The binder covers a patch of a bacterial PABS domain-containing protein where two helices flank a stretch of strand and loop, mixing nonpolar side chains with charged ones.

Target sequence: MLPLQTVATAQVGDRAFVLARRGREWLVRVGGHVLMSSRAHGSEESLATEALSRVTEPRDVLIGGLGLGFTLRAVLDRVGERTRVHVAELVPELVEWNRVHLAELHGDALSDARAQVHVGDVGRLLRRSPASFDALMLDVDNGPAALSHDDNRELYTEAGARACHEALRPGGVLAVWSAGPSESYERQLSRSGFEARSVRVAAAPQSGTRHVIFVAQRR

The starting design is a 65-residue minibinder: SDRTFLEEQQRAAKIAIARGALPFLLYQLDTVEEYVKENGVDSEEFKELIKLLKEGIEKAKKAQQ

Here is the predicted structure of the unmutated complex.
Amino acid sequence: MLPLQTVATAQVGDRAFVLARRGREWLVRVGGHVLMSSRAHGSEESLATEALSRVTEPRDVLIGGLGLGFTLRAVLDRVGERTRVHVAELVPELVEWNRVHLAELHGDALSDARAQVHVGDVGRLLRRSPASFDALMLDVDNGPAALSHDDNRELYTEAGARACHEALRPGGVLAVWSAGPSESYERQLSRSGFEARSVRVAAAPQSGTRHVIFVAQRR
Amino acid sequence: SDRTFLEEQQRAAKIAIARGALPFLLYQLDTVEEYVKENGVDSEEFKELIKLLKEGIEKAKKAQQ
């Protein structure tokens, strides 16, 4: 087993975020726990595909959560030259790490002229942006079914679902990545005016591990 | 860090101002002002950014009239 090498550290509030590398694998750790790994990224293409499949020539797309840049890469590969691709990321150092250390993972996606990063809370961005997006993709805190959940619980409530609904243009699509199923979240989406469903997706190519993508369309 | 936050906000402000994107400018101003208050920031660079955002907001409001 290759040793874990610390590449960068950032203090965000009272939490230490650590960017680490082990061979070709990149990891982001918080409080000794792995929050993200470059080995576990196979569902980002599915998230982008589900969000974009019913949206013709989107003008504006919002990604909640930058992570290791894979969702951004997947979206940029699927939209036209005039589409604005917005990314909301709460942790400024994660954005910096994506520019400085992680560019080879996602083909320097943050340098694409269509990409625009918003450092801040995605919930607040949604509430400030009525009818502003044709597609929304949320990949934050392992979704509504996650065990570890405190900072973004409001995002996955009925109020959060309504904020997403109002931020979408008519016909727009919300896609939400989740570690597992959640009937309560699917019901919350429906109550908020969406036509909602879920699909199971593989965690990575050839992986037996499955996650869920909630897909909700605003009429 | 303050420096990393500031640099990303400066990048975002440049784009939002050039586009006249009022919702994003308002969001950004709220975010920056809250950060300054919560972290006790007292720097001319942050003051300059806030001023730039306020000017961008007024310009964007006039462009929508």

Its first helix lies against the target's Pro92 to Arg99 and Gln116 to Val119, while its second reaches the target's His86, His118 to Arg128, and Phe133. All structures and outcomes here come from computation, and no affinity has been measured. Each variant carries mutations in the binder and is compared with the incumbent, the best design so far.

## Variant 1

Is R11A+F24V predicted to let the binder engage the target more strongly? No, less strongly. The binder's Phe24 nestles among the target's His86, His118, Leu125 and Phe133, whereas the smaller valine reaches only His118. Ala11 removes a like-charge pairing with the target's Arg99, but also the packing against it. Lost packing plausibly outweighs any electrostatic relief.

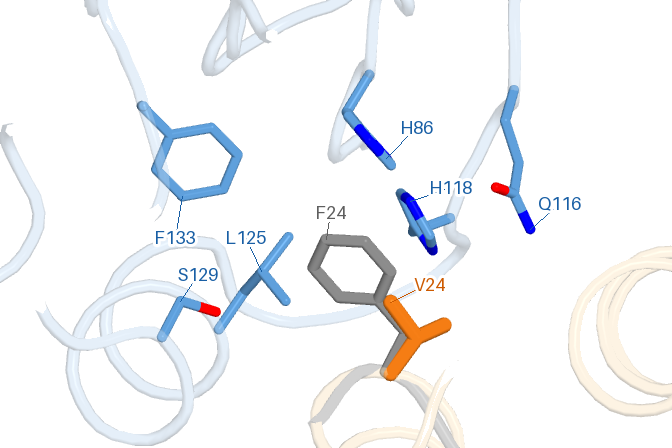
F24V near the target's His86, His118, Leu125 and Phe133, with the old side chain gray, the new one orange and target residues blue. Dashes in these pictures mark polar contacts in a single prediction; the discussion ignores those that don't recur across predictions.

## Variant 2

Is the F24R+T31F variant expected to bind less well than the incumbent? Yes, far less well, and no reliable complex emerges. Arginine would bring a charge into the largely nonpolar site of the binder's Phe24. The binder's Thr31 only grazes the target's Val119, Gly120 and Arg124, and a ring might crowd them. Either change could be responsible.

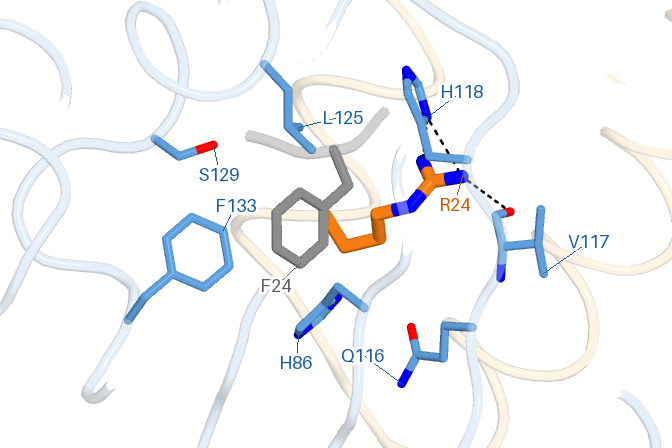
F24R beside the target's His86, His118, Leu125 and Phe133.

## Variant 3

Is T4I+E34D bad news for predicted binding? No, good news: it rises. The binder's Ile4, in the first helix, meets the target's Pro92, Glu93 and Glu96 as threonine did, but offers more nonpolar surface. Asp34, in the second, keeps the salt bridge to the target's Arg124 with a shorter side chain. The binder's Asp30 gains packing and a backbone hydrogen bond with that arginine, and its Arg3 pairs with the target's Glu96. The credit cannot be divided, and both mutations enter the incumbent.

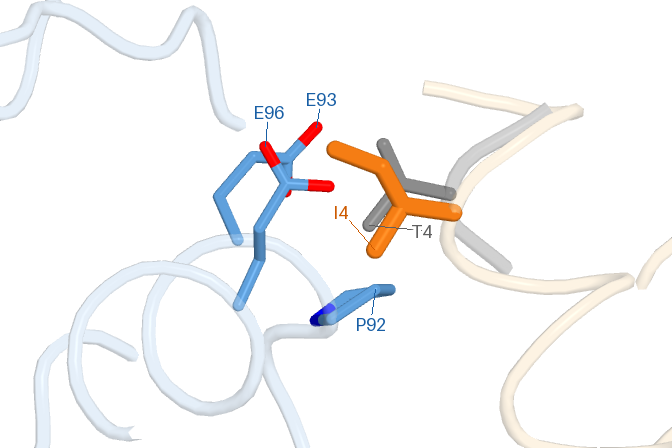
T4I beside the target's Pro92, Glu93 and Glu96.

## Variant 4

Will the target be bound less tightly in the model after E8D+D34Y? Yes, much less tightly, with no trustworthy placement of the binder. Its Glu8 lies against the target's Val95 and Val119 and forms a salt bridge with Arg99, and aspartate may be too short to do both. Tyr34 also gives up the charge that paired with the target's Arg124.

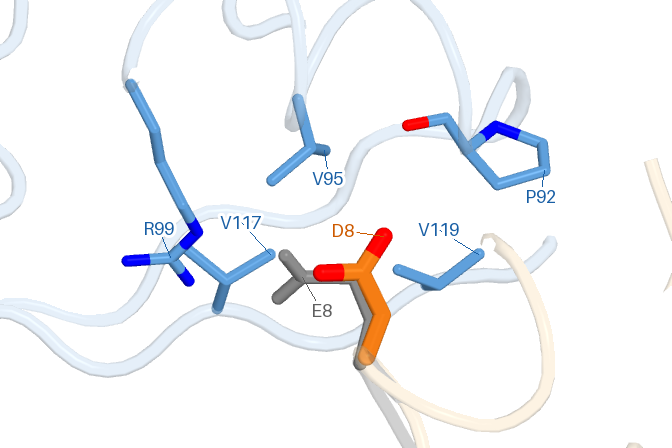
E8D beside the target's Val95, Arg99 and Val119.

## Variant 5

What is the likely effect of E8K+R19K? A large predicted loss in binding, and the model cannot settle on a complex. The binder's Lys8 would face the target's Arg99 with a like charge in place of a salt bridge. Lys19 retains the positive charge already near the target's Arg84, so the reversal at position 8 seems the likelier cause.

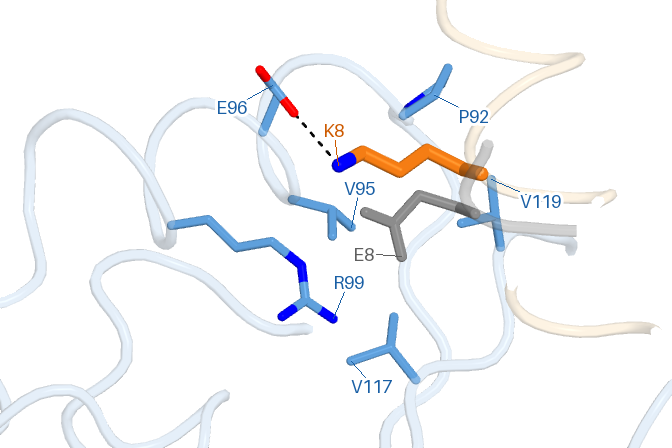
E8K beside the target's Val95, Arg99 and Val119.

## Variant 6

Does R11N+D30M let the modelled binder engage the target more strongly? No, far less strongly. The binder's Met30 still rests on the target's Arg124 and Arg128, but lacks Asp30's salt bridge to Arg128 and backbone hydrogen bond with Arg124. Asn11 loses touch with the target's Arg99, and the binder's Leu26 leaves Arg128. This arginine-rich edge appears to suit an acid better than a nonpolar side chain.

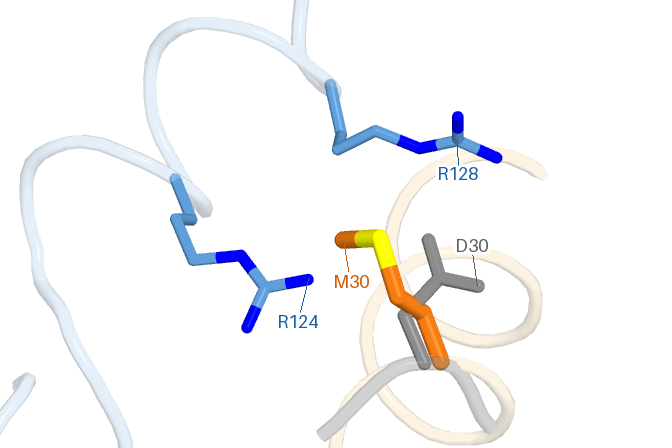
D30M beside the target's Arg124 and Arg128.

## Variant 7

Is the P23D+L26E variant predicted to bind less well than the incumbent? Yes, far less well, and its position on the target is uncertain. The binder's Pro23 just brushes the target's Arg128, while Leu26 lies against it. Acids might seem natural partners for arginine, but these replace a rigid proline and a nonpolar contact, which may matter more.

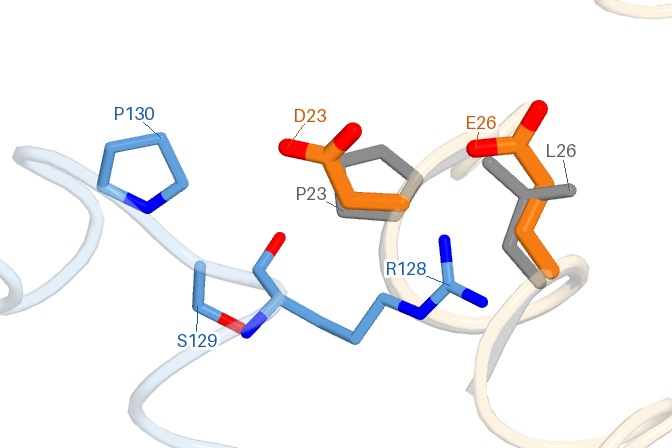
P23D+L26E laid onto the earlier design's pose, near the target's Arg128, Ser129 and Pro130.

## Variant 8

Is S1I+E8Y bad news for modelled binding? Yes, it suffers badly. The binder's Tyr8 contacts the target's Val95, Arg99 and Val119 and hydrogen bonds to Glu96 and Arg99, but cannot form a salt bridge. Ile1 loses serine's backbone hydrogen bond with the target's Glu93, and the binder's Arg3 and Ile4 part from the target's Glu96 and Glu93, respectively. The new hydrogen bonds apparently fail to compensate.

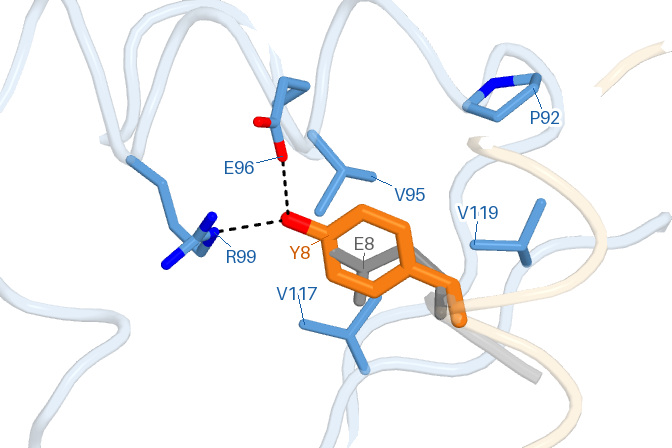
E8Y beside the target's Val95, Glu96, Arg99 and Val119.

## Variant 9

Is the target expected to be bound less tightly after I4H+F5L? Yes, much less tightly. The binder's His4 keeps isoleucine's partners and adds a hydrogen bond to the target's Glu96. Leu5 holds the target's Val119 but misses Pro92, which the phenylalanine ring reached, and the binder's Asp30 loses its hold on the target's Arg124. Thinner nonpolar coverage around Pro92 may contribute.

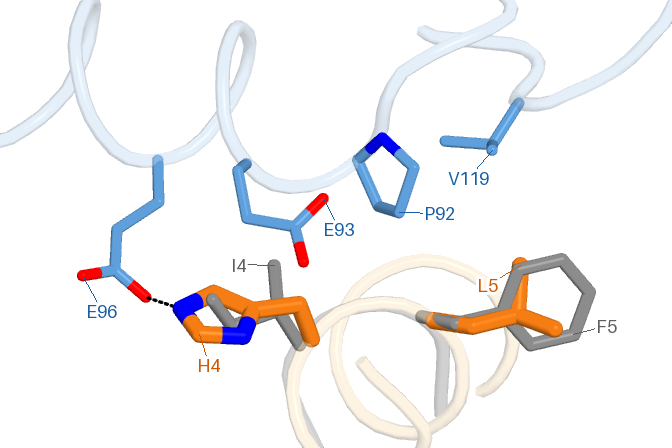
I4H+F5L beside the target's Pro92, Glu93, Glu96 and Val119.

## Variant 10

What is the likely effect of Q9M+P23L? A predicted loss in binding. The binder's Gln9 hydrogen bonds to the backbone of the target's Val119, which methionine merely skims. Leu23 finds the target's Pro130, but the binder's Leu26 and Tyr27 lose contact with the target's Arg128 and Gly120, respectively. The new packing seems a poor trade.

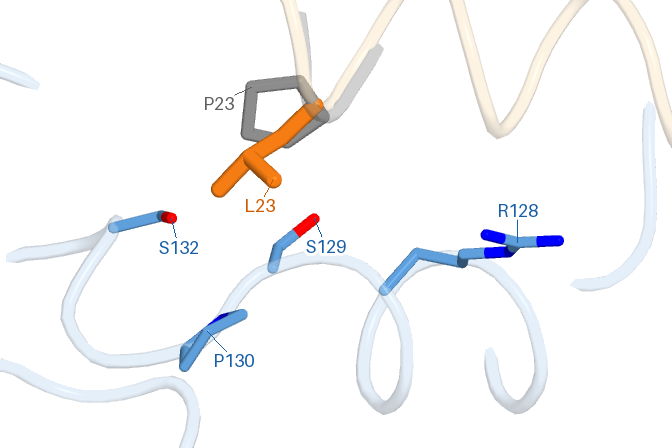
P23L near the target's Arg128, Ser129 and Pro130.

## Variant 11

Is R19N+Y27F predicted to let the binder engage the target more strongly? Yes, more strongly. The binder's Asn19 makes no lasting contact, ending a like-charge encounter with the target's Arg84. Phe27 loses tyrosine's hydrogen bond to the backbone of the target's Asp121, yet stays against Gly120, Arg124, Leu125 and Arg128. The binder's Pro23 now touches the target's Ser129. Reduced repulsion with preserved ring packing could explain the gain, though neither mutation is tested alone. Both join the incumbent.

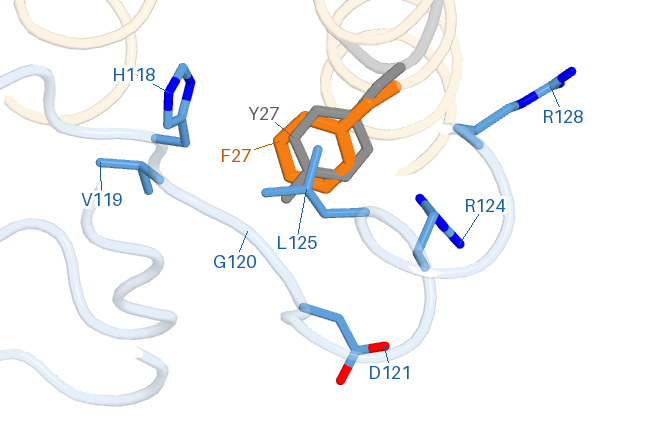
Y27F beside the target's Gly120, Asp121, Arg124, Leu125 and Arg128.

## Variant 12

Is the E8I+T31R variant expected to bind less well than the incumbent? Yes, less well. The binder's Ile8 fits against the target's Pro92, Val95 and Val119, but forfeits the Arg99 salt bridge. Arg31, like threonine, hardly reaches the target. The binder's Gln9 and Asp30 also lose their hydrogen bonds with the target's Val119 and Arg124. Nonpolar contact alone seems insufficient at position 8.

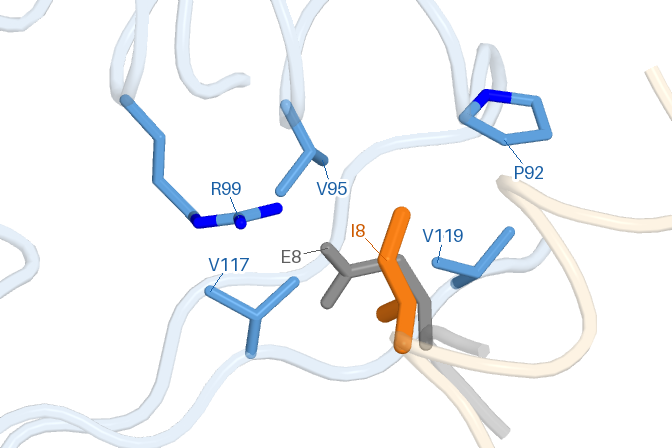
E8I beside the target's Pro92, Val95, Arg99 and Val119.

## Variant 13

Is I15V+L26F bad news for predicted binding? No, it is neutral news. The binder's shorter Val15 keeps only a glancing contact with the target's Gln116, and Phe26 leans on the target's Arg128 as leucine does. Both sites seem to tolerate modest changes in nonpolar size, unless the effects cancel. The incumbent stays.

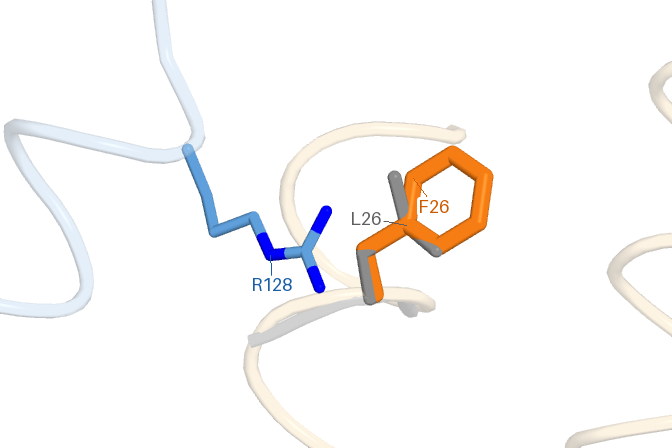
L26F beside the target's Arg128.

## Variant 14

Will the target be bound less tightly in the model after E8I+F24Y? Yes, much less tightly. The binder's Ile8 again trades the salt bridge with the target's Arg99 for contact with Pro92. Tyr24 hydrogen bonds to the target's His86 but loses Phe133, and the binder's Ile15 and Pro23 lose their packing. The drop exceeds that of E8I+T31R, suggesting that a hydroxyl fits poorly at position 24.

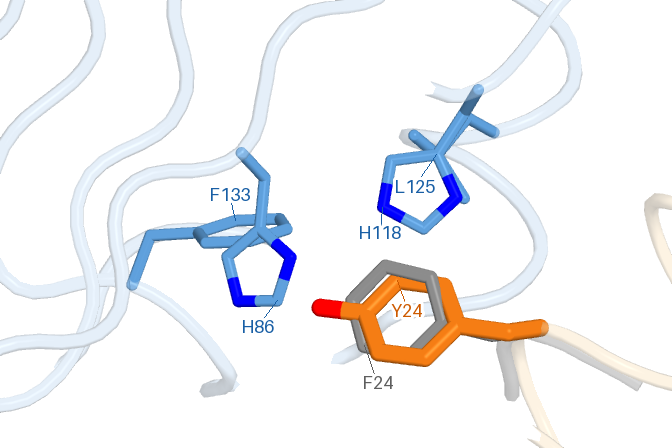
F24Y beside the target's His86, His118, Leu125 and Phe133.

## Variant 15

What is the likely effect of F24P+F27Q? A large predicted loss in binding, with the binder shifting on the target. Its Pro24 touches the target's Arg84 and His86, abandoning His118, Leu125 and Phe133. Gln27 keeps the target's Leu125 and hydrogen bonds to Ser129, but leaves Gly120, Arg124 and Arg128. Removing both rings probably unseats the second helix, which proline may also distort.

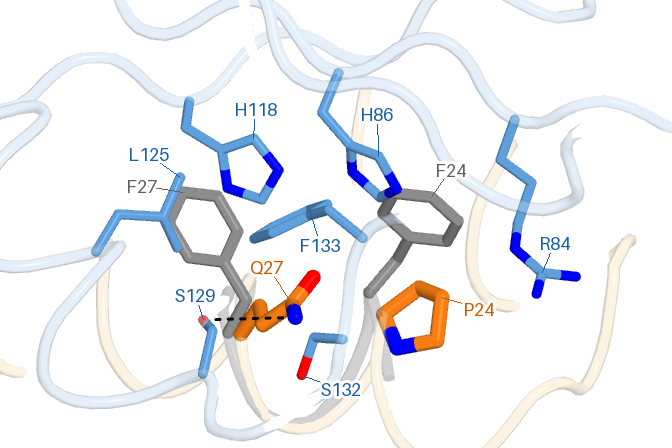
F24P+F27Q, with the old binder laid onto the new pose, near the target's Arg84, His86, Leu125 and Ser129.

## Variant 16

Is I4A+E8K predicted to let the binder engage the target more strongly? No, far less strongly, and no dependable arrangement is found. The binder's Ala4 would cover less of the target's Pro92, Glu93 and Glu96, while Lys8 again sets a positive charge against the target's Arg99. Both variants carrying E8K fare this way, which points to the charge reversal without isolating it.

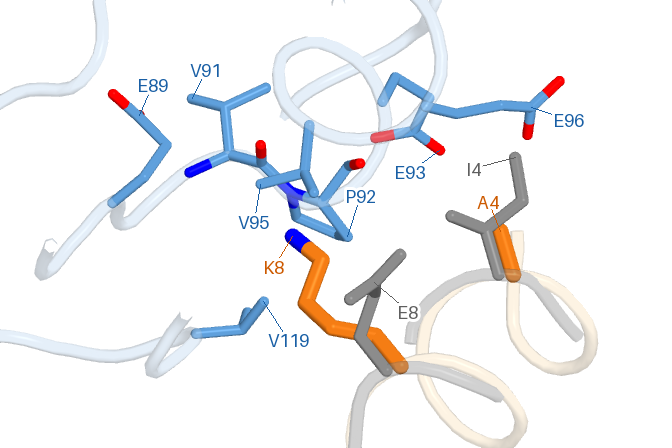
I4A+E8K laid onto the earlier design's pose, near the target's Pro92, Glu93, Val95 and Glu96.

## What the target wants

The best design carries T4I+R19N+Y27F+E34D and is predicted to bind far better than the starting design, with a confidently modelled interface.

Final sequence: SDRIFLEEQQRAAKIAIANGALPFLLFQLDTVEDYVKENGVDSEEFKELIKLLKEGIEKAKKAQQ

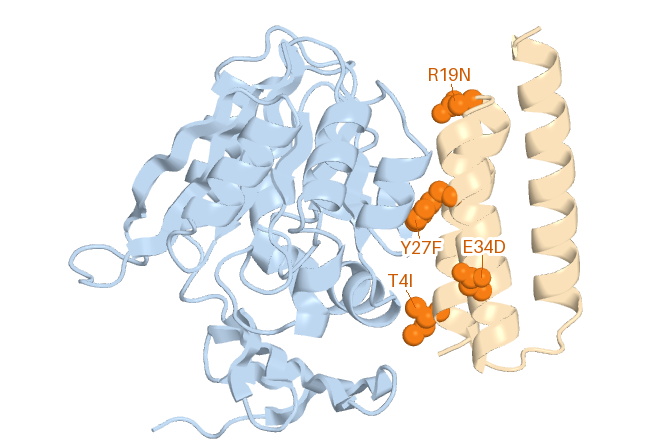
The final complex, with the target pale blue, the binder pale orange and side chains that differ from the start as orange spheres.

Because the mutations come in pairs, preferences at single positions are inferences. On the binder's first helix, the predictions favor nonpolar Ile4 and Phe5 around the target's Pro92, and Gln9 to hydrogen bond with the target's Val119 backbone. They favor glutamate at binder position 8, long enough to lie on the target's valines and charged to pair with its Arg99. A neutral residue at binder position 19 appears to suit the target's nearby Arg84, although both variants removing the binder's Arg11 fare worse despite its similar charge clash.

On the second helix, the predictions favor phenylalanine at position 24, among the target's His86, His118, Leu125 and Phe133, and another ring at 27. The binder's Asp30 and Asp34 pair with the target's Arg128 and Arg124, while position 26 accepts leucine or phenylalanine. The predictions argue against replacing Glu8 or Phe24, putting acids at 23 and 26 together, or giving up packing and salt bridges for an extra hydrogen bond.